Side-chain replacements in a minibinder against a DUF4145 domain-containing protein

The target, a DUF4145 domain-containing protein from Planctomycetaceae, is represented by this sequence: MEIANNILIAALDDMRGGYLVGMKELVEAEIFSDFMDQAEELYSKGYHPAAAVVAGCVLEDALRKLCEQQSKIELRDKPKLSWMNDRLKEHDIYNMLTHKKITANAELRNKAAHGEWEEFDKDDVKEMMSSINTFMQKHFG

The starting binder has 65 residues: SDEIEAFIALMRIYIRFRRRRADDDDDDDDDDDDDIGEALLNVVSRYFPPEFVEAFKEFMRMLSS

Backbone model:
Amino acid sequence: MEIANNILIAALDDMRGGYLVGMKELVEAEIFSDFMDQAEELYSKGYHPAAAVVAGCVLEDALRKLCEQQSKIELRDKPKLSWMNDRLKEHDIYNMLTHKKITANAELRNKAAHGEWEEFDKDDVKEMMSSINTFMQKHFG
Amino acid sequence: SDEIEAFIALMRIYIRFRRRRADDDDDDDDDDDDDIGEALLNVVSRYFPPEFVEAFKEFMRMLSS
């Protein structure tokens, strides 16, 4: 742990020296599937609440992109996930079953983000990630 | 190590999904917190020693400038 801490501090110093710019560019070029893979890796390493947060962020970004594709949806700069979910269902981008799945996944993401980790378990997160992967494949695949 | 790799993964996630402060009144009651940094700090605080928490805070501070 001591050696790991020294490496971490050195990495942060390198980020100030220009490493951060390169890392930002590489991360910003990554696609949704890369981050769902990252969520799966975090899950497999024992960090299922982190996996839920990541998967939820991917889902929220995906809903934003779907809304942007709909000229009849006037998208604010920072719409709530629930608002986007409602609008996409209202415009028949997806059905009520999908709307309910997204609602449940959003609630799980909120619990994970707020540290309410007694409210769900690893199986819930696994199901969430599977559901989001299916959604992404259908709408962006 | 798995611990260091996980920490680096959290840093990459922050870079991709970080958000500015809410730009409107944000008093909604749905607990939809748009601050990914706070969510990731909760994870770091639970799973990592305190020095990692301080490192993550400094990392986020560096990106805000």
């Amino acid at each position: 742990m001591e050696i790991a801490n020294n490496i971490l501090i050195a990495a942060l110093d390198d980020m100030r020296g220009g490493y951060l710019v390169g890392m930002k560019e590489l991360v910003e070029a990554e696609i949704f599937s890369d981050f769902m893979d990252q969520a799966e890796e975090l899950y497999s390493k024992g960090y299922h609440p982190a996996a839920a947060v990541v998967a939820g962020c991917v889902l929220e970004d995906a809903l934003r992109k779907l809304c942007e594709q709909q000229s009849k949806i006037e998208l604010r700069d920072k719409p709530k996930l629930s608002w986007m979910n409602d609008r996409l269902k209202e415009h028949d981008i997806y059905n009520m079953l999908t709307h309910k799945k997204i609602t449940a996944n959003a609630e799980l993401r909120n619990k994970a983000a707020h540290g309410e980790w007694e409210e769900f378990d690893k199986d819930d997160v696994k199901e969430m990630m599977s559901s989001i992967n299916t959604f992404m494949q259908k709408h962006f695949g | 190590s798995d611990e260091i790799e996980a920490f680096i993964a959290l840093m990459r996630i922050y870079i991709r999904f970080r958000r500015r402060r809410a730009d409107d009144d944000d008093d909604d009651d749905d607990d939809d917190d748009d601050d990914i940094g706070e969510a990731l700090l909760n994870v770091v605080s639970r799973y990592f020693p305190p020095e990692f928490v301080e490192a993550f805070k400094e990392f986020m501070r560096m990106l805000s400038s």

The site is largely helical. On the target, Phe35, Leu42, Ala50, Val53, Val54, Cys57, Val58 and Trp117 offer mostly nonpolar surface, alongside the charged Lys45, Glu60 and Asp61. The binder's first two helices meet these residues, while its third reaches Leu8, Met15 and Leu20 of the target. All structures and effects described here come from computational prediction, and none has been confirmed by experiment. Each variant is compared with the template, the best design up to that point, and every replacement is in the binder.

(1) Leu10Val shortens a first-helix side chain that rests against the target's Leu42. The replacement is predicted to be highly unfavorable for binding and is discarded. No reliable pose emerges, so new contacts cannot be assigned. Valine has less reach than leucine and suits a helix less well, and either property could contribute.

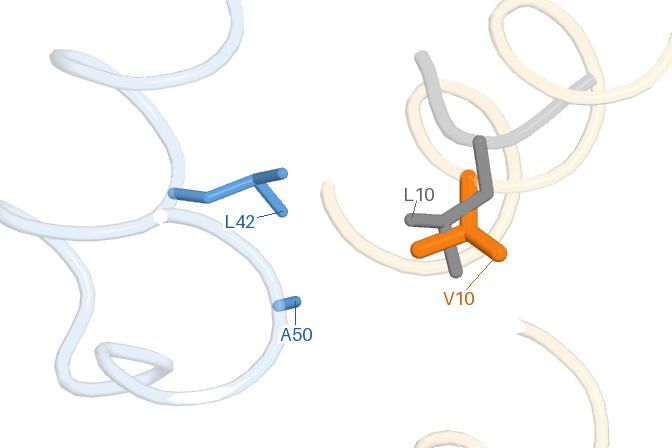
Leu10Val near the target's Leu42 and Ala50, with the old side chain gray, the new one orange and target residues blue. Here and below, any dashes link polar atoms that lie close in one sampled model; the text counts only contacts that most of the models share.

(2) Arg16Glu reverses the charge of a first-helix residue that lies against the target's Phe35 and forms a salt bridge with its Asp61. Predicted affinity falls sharply, and the template is retained. The binder's placement is again uncertain, but a carboxylate cannot pair with Asp61 and might repel it.

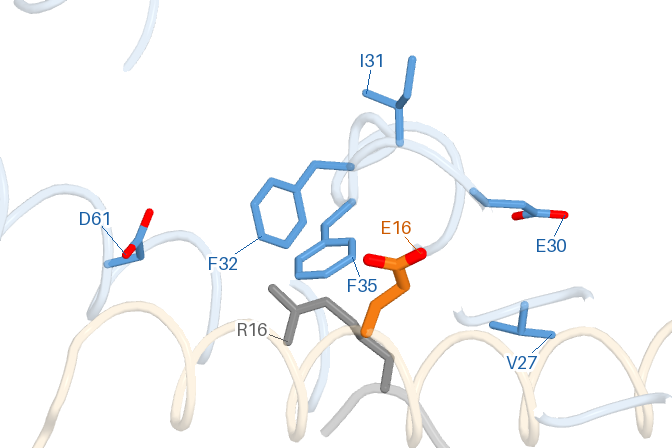
Arg16Glu with target residues including Phe35 and Asp61.

(3) Arg16Ile puts a branched hydrocarbon in place of the same arginine, the partner of the target's Phe35 and Asp61. This variant's predicted affinity sinks far below the template's, and it is set aside. Isoleucine meets Val27 and Phe35 of the target, but the bridge to Asp61 disappears, as does one made by the binder's Glu58. Nonpolar contact apparently cannot substitute for the charge pair.

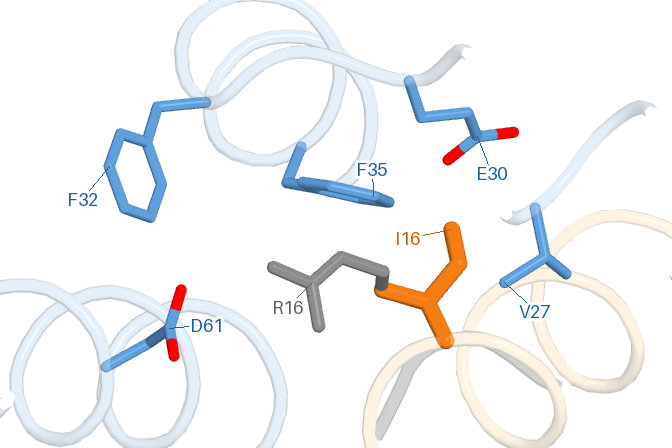
Arg16Ile with target residues including Val27, Phe35 and Asp61.

(4) Glu3Gln neutralizes a residue early in the first helix that only grazes the target's Tyr47. The modelled interface becomes weaker, so glutamate stays. Glutamine makes the same marginal contact. Farther away, the binder's Glu51 and Phe52 lose contact with the target's Asn5 and Leu8, but nothing at position 3 explains the decline.

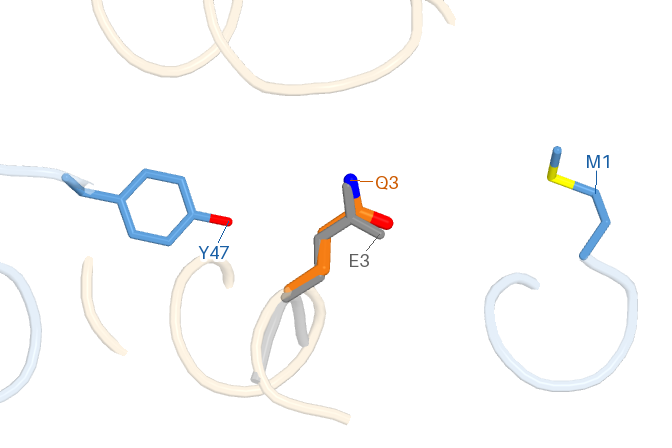
Glu3Gln beside the target's Met1 and Tyr47.

(5) Asp28Val removes a charge from the binder's acidic loop, where the aspartate forms a salt bridge with the target's Lys80. The binder is expected to bind about as tightly, and the template is unchanged. Valine finds no lasting partner, which suggests that this bridge, on a probably flexible loop, contributes little.

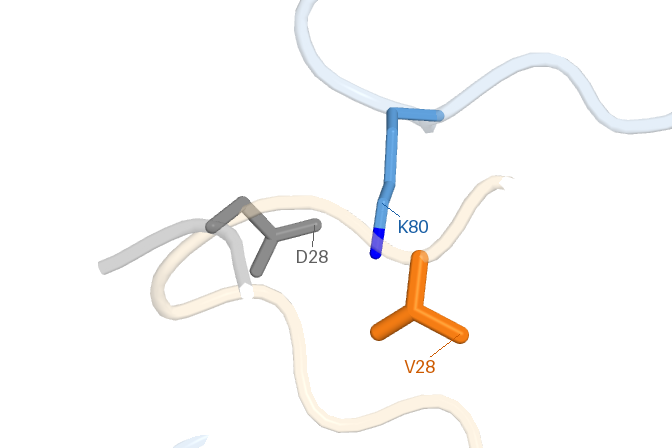
Asp28Val and the target's Lys80, with the old binder superimposed on the new pose.

(6) Arg46His alters a second-helix residue that lies against the target's Trp117. With this replacement the complex is predicted to be more stable, and the variant becomes the template. Histidine keeps the tryptophan contact, and the binder's Asp2 now touches the target's Lys45. A compact aromatic ring may settle against the indole more readily than a long, flexible arginine does.

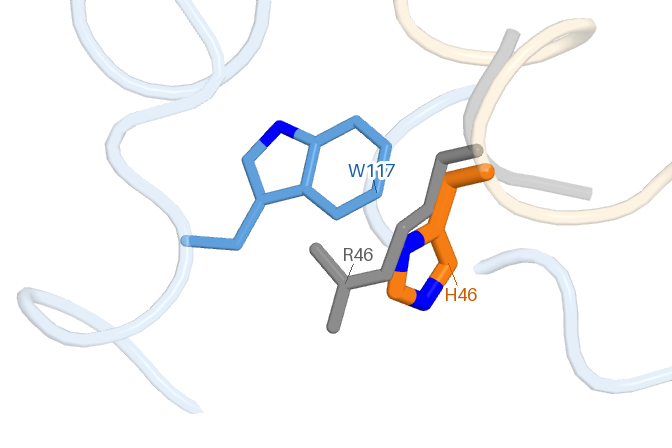
Arg46His beside the target's Trp117.

(7) Asp31Gln changes another acidic loop residue, which in the new template touches the target's Lys80. The replacement is computed to be essentially neutral for binding and is not adopted. Glutamine merely brushes Asn110 and His114 of the target, while the binder's Asp32 takes up the Lys80 contact. Neighboring aspartates seem able to stand in for one another.

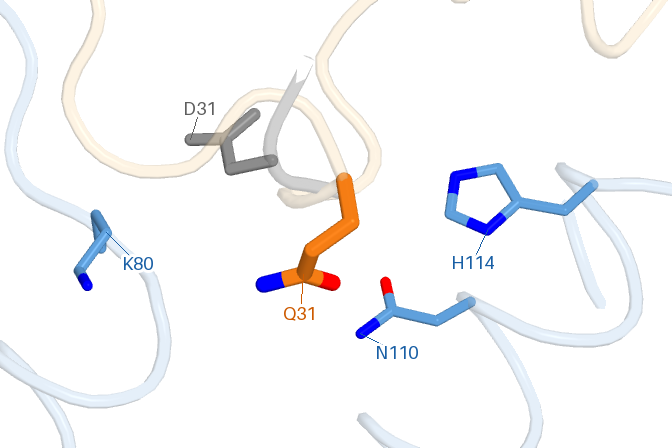
Asp31Gln with the target's Lys80, Asn110 and His114.

(8) Arg12Asn shortens and neutralizes a first-helix residue in light contact with the target's Met23, Val27, Glu30, Phe35 and Gln38. Predicted affinity falls, and arginine is kept. Asparagine meets the target's Phe32 instead, and the binder's third helix loses contacts with Leu8, Met15 and Leu20. The long arginine may help to seat the binder even though each of its own contacts is slight.

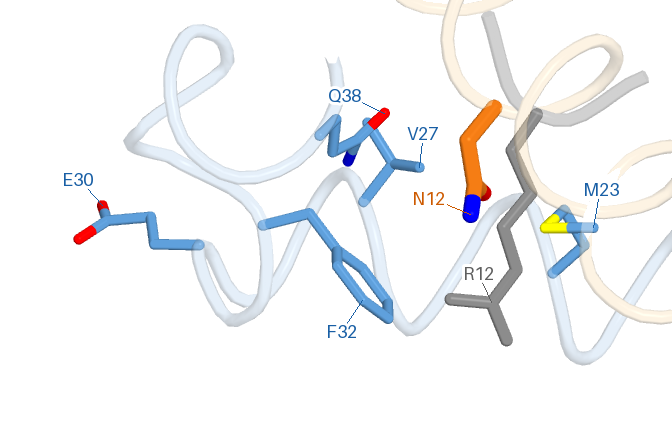
Arg12Asn with the target's Met23, Val27, Glu30, Phe32 and Gln38.

(9) Pro49Ser affects the loop between the binder's second and third helices, where the proline has no persistent contact with the target. Predicted affinity stays roughly level with that of the template, which is retained. Serine also lacks a partner, and the turn apparently does not depend on proline's rigidity.

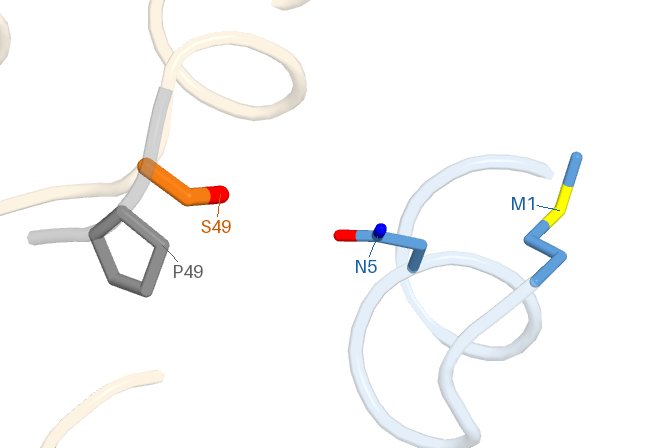
Pro49Ser with the target's Met1 and Asn5.

(10) Glu3Gln is now made in the His46 template, where the glutamate still only skims the target's Tyr47. The modelled interface becomes neither appreciably stronger nor weaker, and the replacement is left out. Glutamine's contact is equally faint. The earlier decline may therefore reflect the different background or variation between predictions; in neither case does removing the charge help.

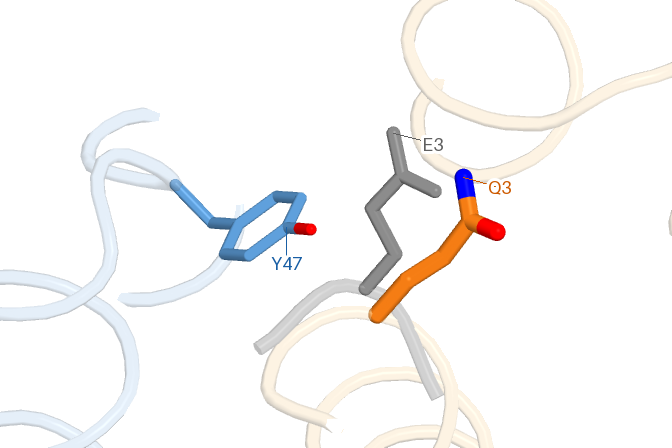
Glu3Gln beside the target's Tyr47.

(11) Phe52Gly deletes an aromatic side chain from the third helix, at a position with no stable target contact in this template. The binder is expected to bind less tightly, so phenylalanine remains. Glycine has no partner either, and several contacts elsewhere lapse, including that of the binder's Ala55 with the target's Leu8. The effect is plausibly indirect, since glycine destabilizes helices and the ring may support the binder's own fold.

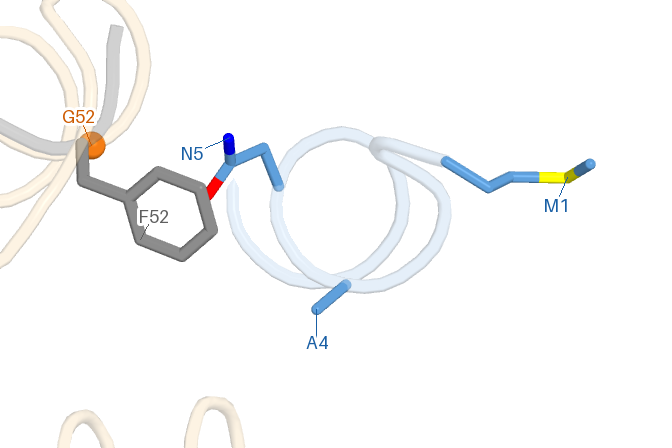
Phe52Gly with the target's Met1, Ala4 and Asn5.

(12) Asp2Pro replaces a residue at the start of the first helix that touches the target's Lys45. The complex is predicted to be about as stable as before, and the template stands. Proline keeps only a glancing contact with the lysine. That contact seems dispensable, and proline is commonly tolerated in the first turn of a helix.

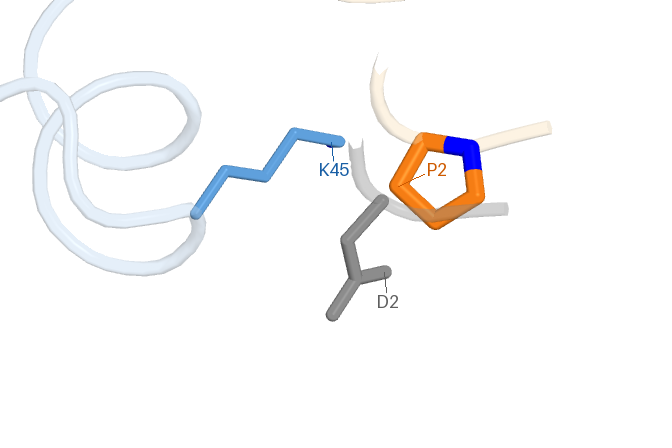
Asp2Pro beside the target's Lys45.

(13) Arg16Glu is introduced into the His46 template, where the arginine still engages the target's Phe35 and Asp61. It is predicted to be strongly unfavorable for binding and is rejected. This time the binder adopts a shifted pose, with glutamate against the target's Ile31 and Phe35 and no bridge to Asp61. The result fits a need for positive charge here.

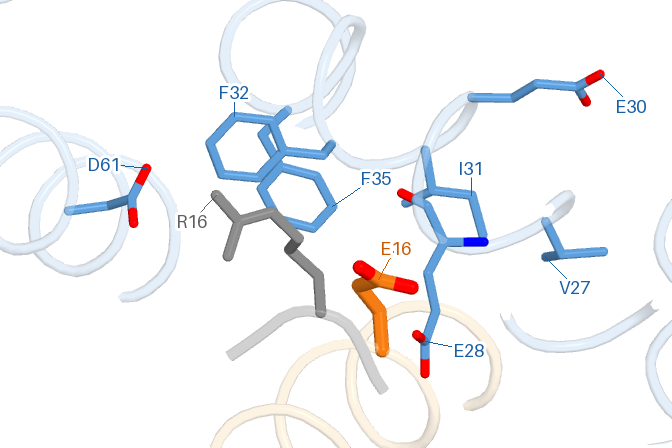
Arg16Glu with target residues including Ile31, Phe35 and Asp61.

(14) Arg16Gly removes altogether the side chain that spans the target's Phe35 and Asp61. Computed affinity drops steeply, and arginine is again kept. Glycine scarcely reaches Phe35, and the binder's Ile13 also loses its contact with that ring. Glutamate, isoleucine and glycine all lack the ability to pair with Asp61, the simplest explanation for their shared outcome, though glycine may also loosen the helix.

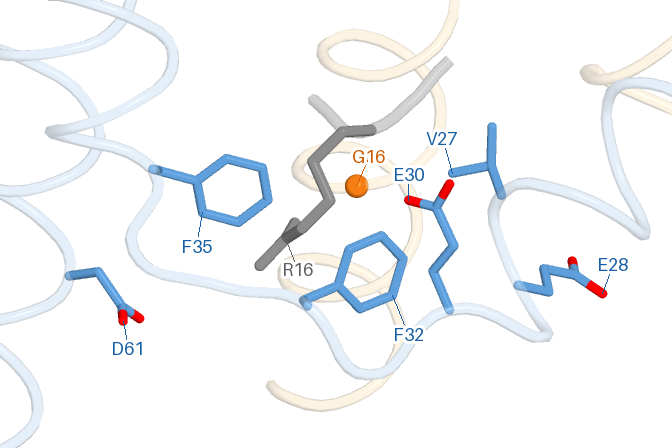
Arg16Gly with target residues including Phe35 and Asp61.

(15) Phe17Ile exchanges the neighboring aromatic residue, nestled against the target's Phe35, Cys57 and Val58, for an aliphatic one. The variant's predicted affinity lies far below the template's, and it is dropped. The complex cannot be modelled with confidence. A broad, flat ring probably fills this nonpolar patch in a way that the smaller, branched isoleucine cannot.

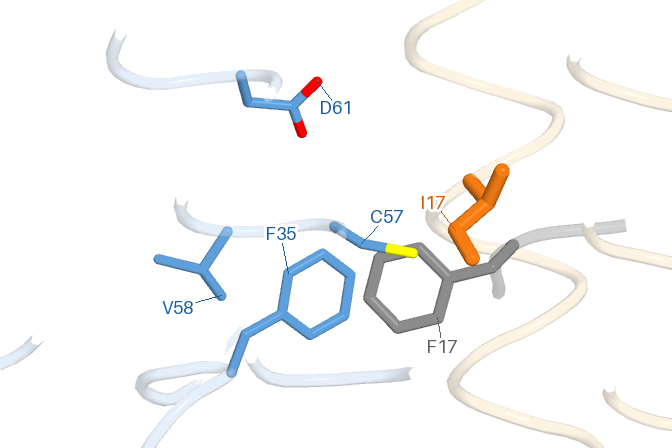
Phe17Ile with the target's Phe35, Cys57, Val58 and Asp61.

(16) Arg20Gln neutralizes a first-helix residue that in this template pairs with the target's Asp61 and sits near its like-charged Arg64. The modelled interface keeps about the same strength, and the template is unchanged. Glutamine forms a hydrogen bond to the backbone of the target's Cys57. This bond and relief from repulsion may offset the lost bridge, particularly as the binder's Arg16 remains to pair with Asp61.

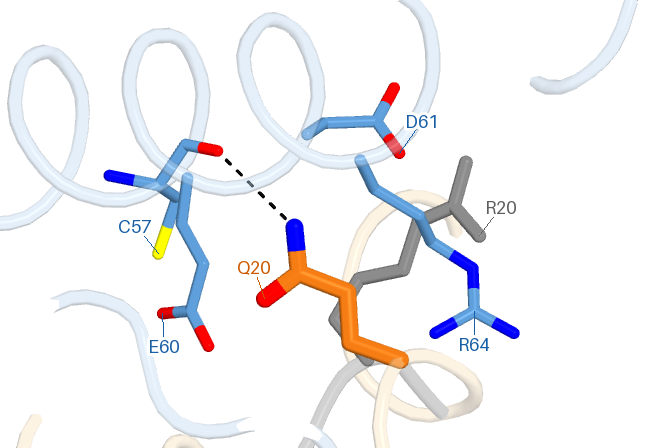
Arg20Gln with the target's Cys57, Glu60, Asp61 and Arg64.

(17) Arg19Tyr places an aromatic ring at a first-helix position where arginine no longer has a consistent target partner. The binder is expected to bind much less tightly, and the variant is discarded. Tyrosine gains no steady contact, while the binder's Ile13 and Ile15 lose the target's Phe35 and Lys24, respectively. The ring may disturb how the helix sits, but the contacts do not account for so large an effect.

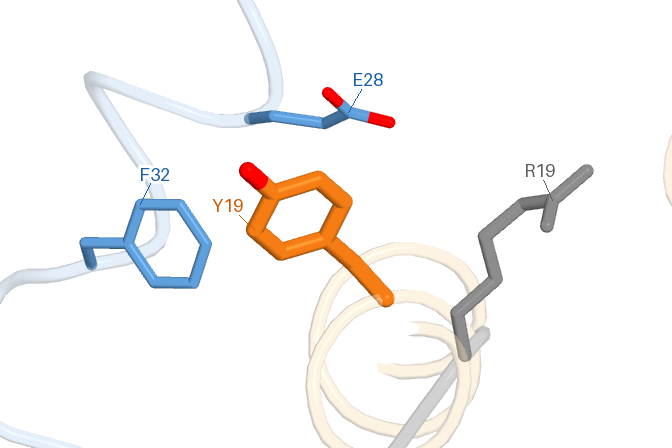
Arg19Tyr with the target's Glu28 and Phe32, the old binder being superimposed on the new pose.

(18) Val43Ile adds one carbon to a second-helix side chain lying against the target's Ala50 and Trp117. The resulting complex is predicted to be more stable, and this variant becomes the template, carrying His46 with it. Isoleucine has the same partners as valine. It presumably fills the space between them more completely while preserving the nonpolar character of the contact.

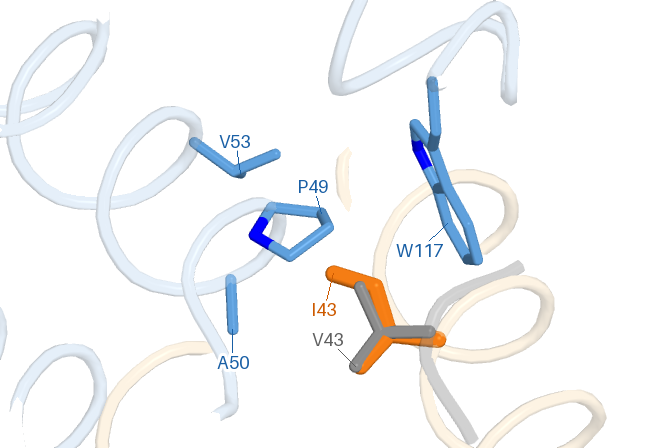
Val43Ile with the target's Pro49, Ala50, Val53 and Trp117.

(19) Arg19Glu reverses the charge at position 19, which also lacks a steady target contact in the Ile43 template. The replacement is predicted to be about neutral for binding and is not carried forward. Glutamate likewise finds no regular partner. Positive charge thus seems unnecessary here, and the earlier result more likely reflects something particular to tyrosine than the loss of arginine.

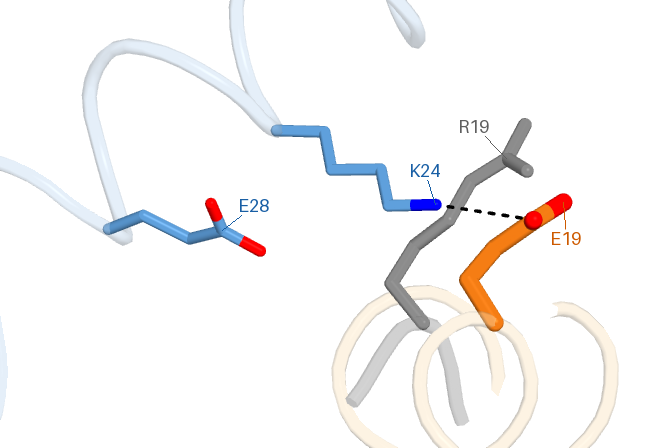
Arg19Glu with the target's Lys24 and Glu28.

The best design overall combines Arg46His and Val43Ile. Its interface is modelled with confidence, and it is predicted to bind far better than the starting binder. Its sequence is: SDEIEAFIALMRIYIRFRRRRADDDDDDDDDDDDDIGEALLNIVSHYFPPEFVEAFKEFMRMLSS

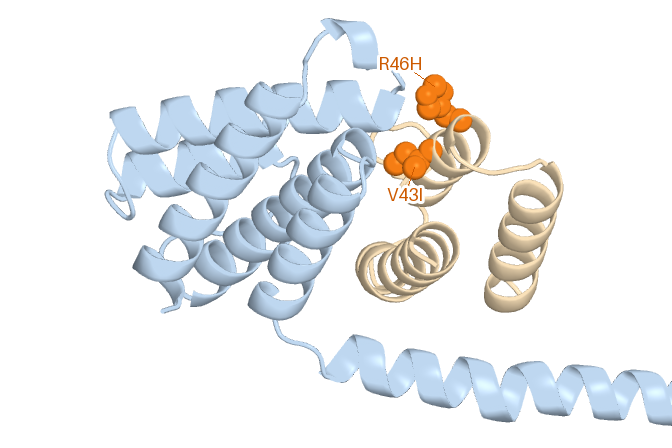
The final complex, with the target pale blue, the binder pale orange and the side chains that differ from the start as orange spheres.

The predictions favor a binder that engages two regions of this target. In the first, they call for a long, positive side chain at binder position 16, lying along the target's Phe35 and pairing with Asp61, and an aromatic ring at position 17 against Phe35, Cys57 and Val58. Nearby, arginine is preferred to asparagine at binder position 12, and leucine to valine at position 10. In the second region, around the target's Trp117 and Ala50, they favor close packing by isoleucine at binder position 43 and histidine at position 46.

The predictions disfavor acidic, aliphatic or absent side chains at position 16 and isoleucine at position 17. They also weigh against glycine at 52 and tyrosine at 19, although neither position contacts the target steadily. Binder positions 2, 20, 28, 31 and 49 tolerate the replacements tried without any predicted gain, which suggests that peripheral charge pairs matter less than the Arg16 bridge and well-fitted nonpolar contacts.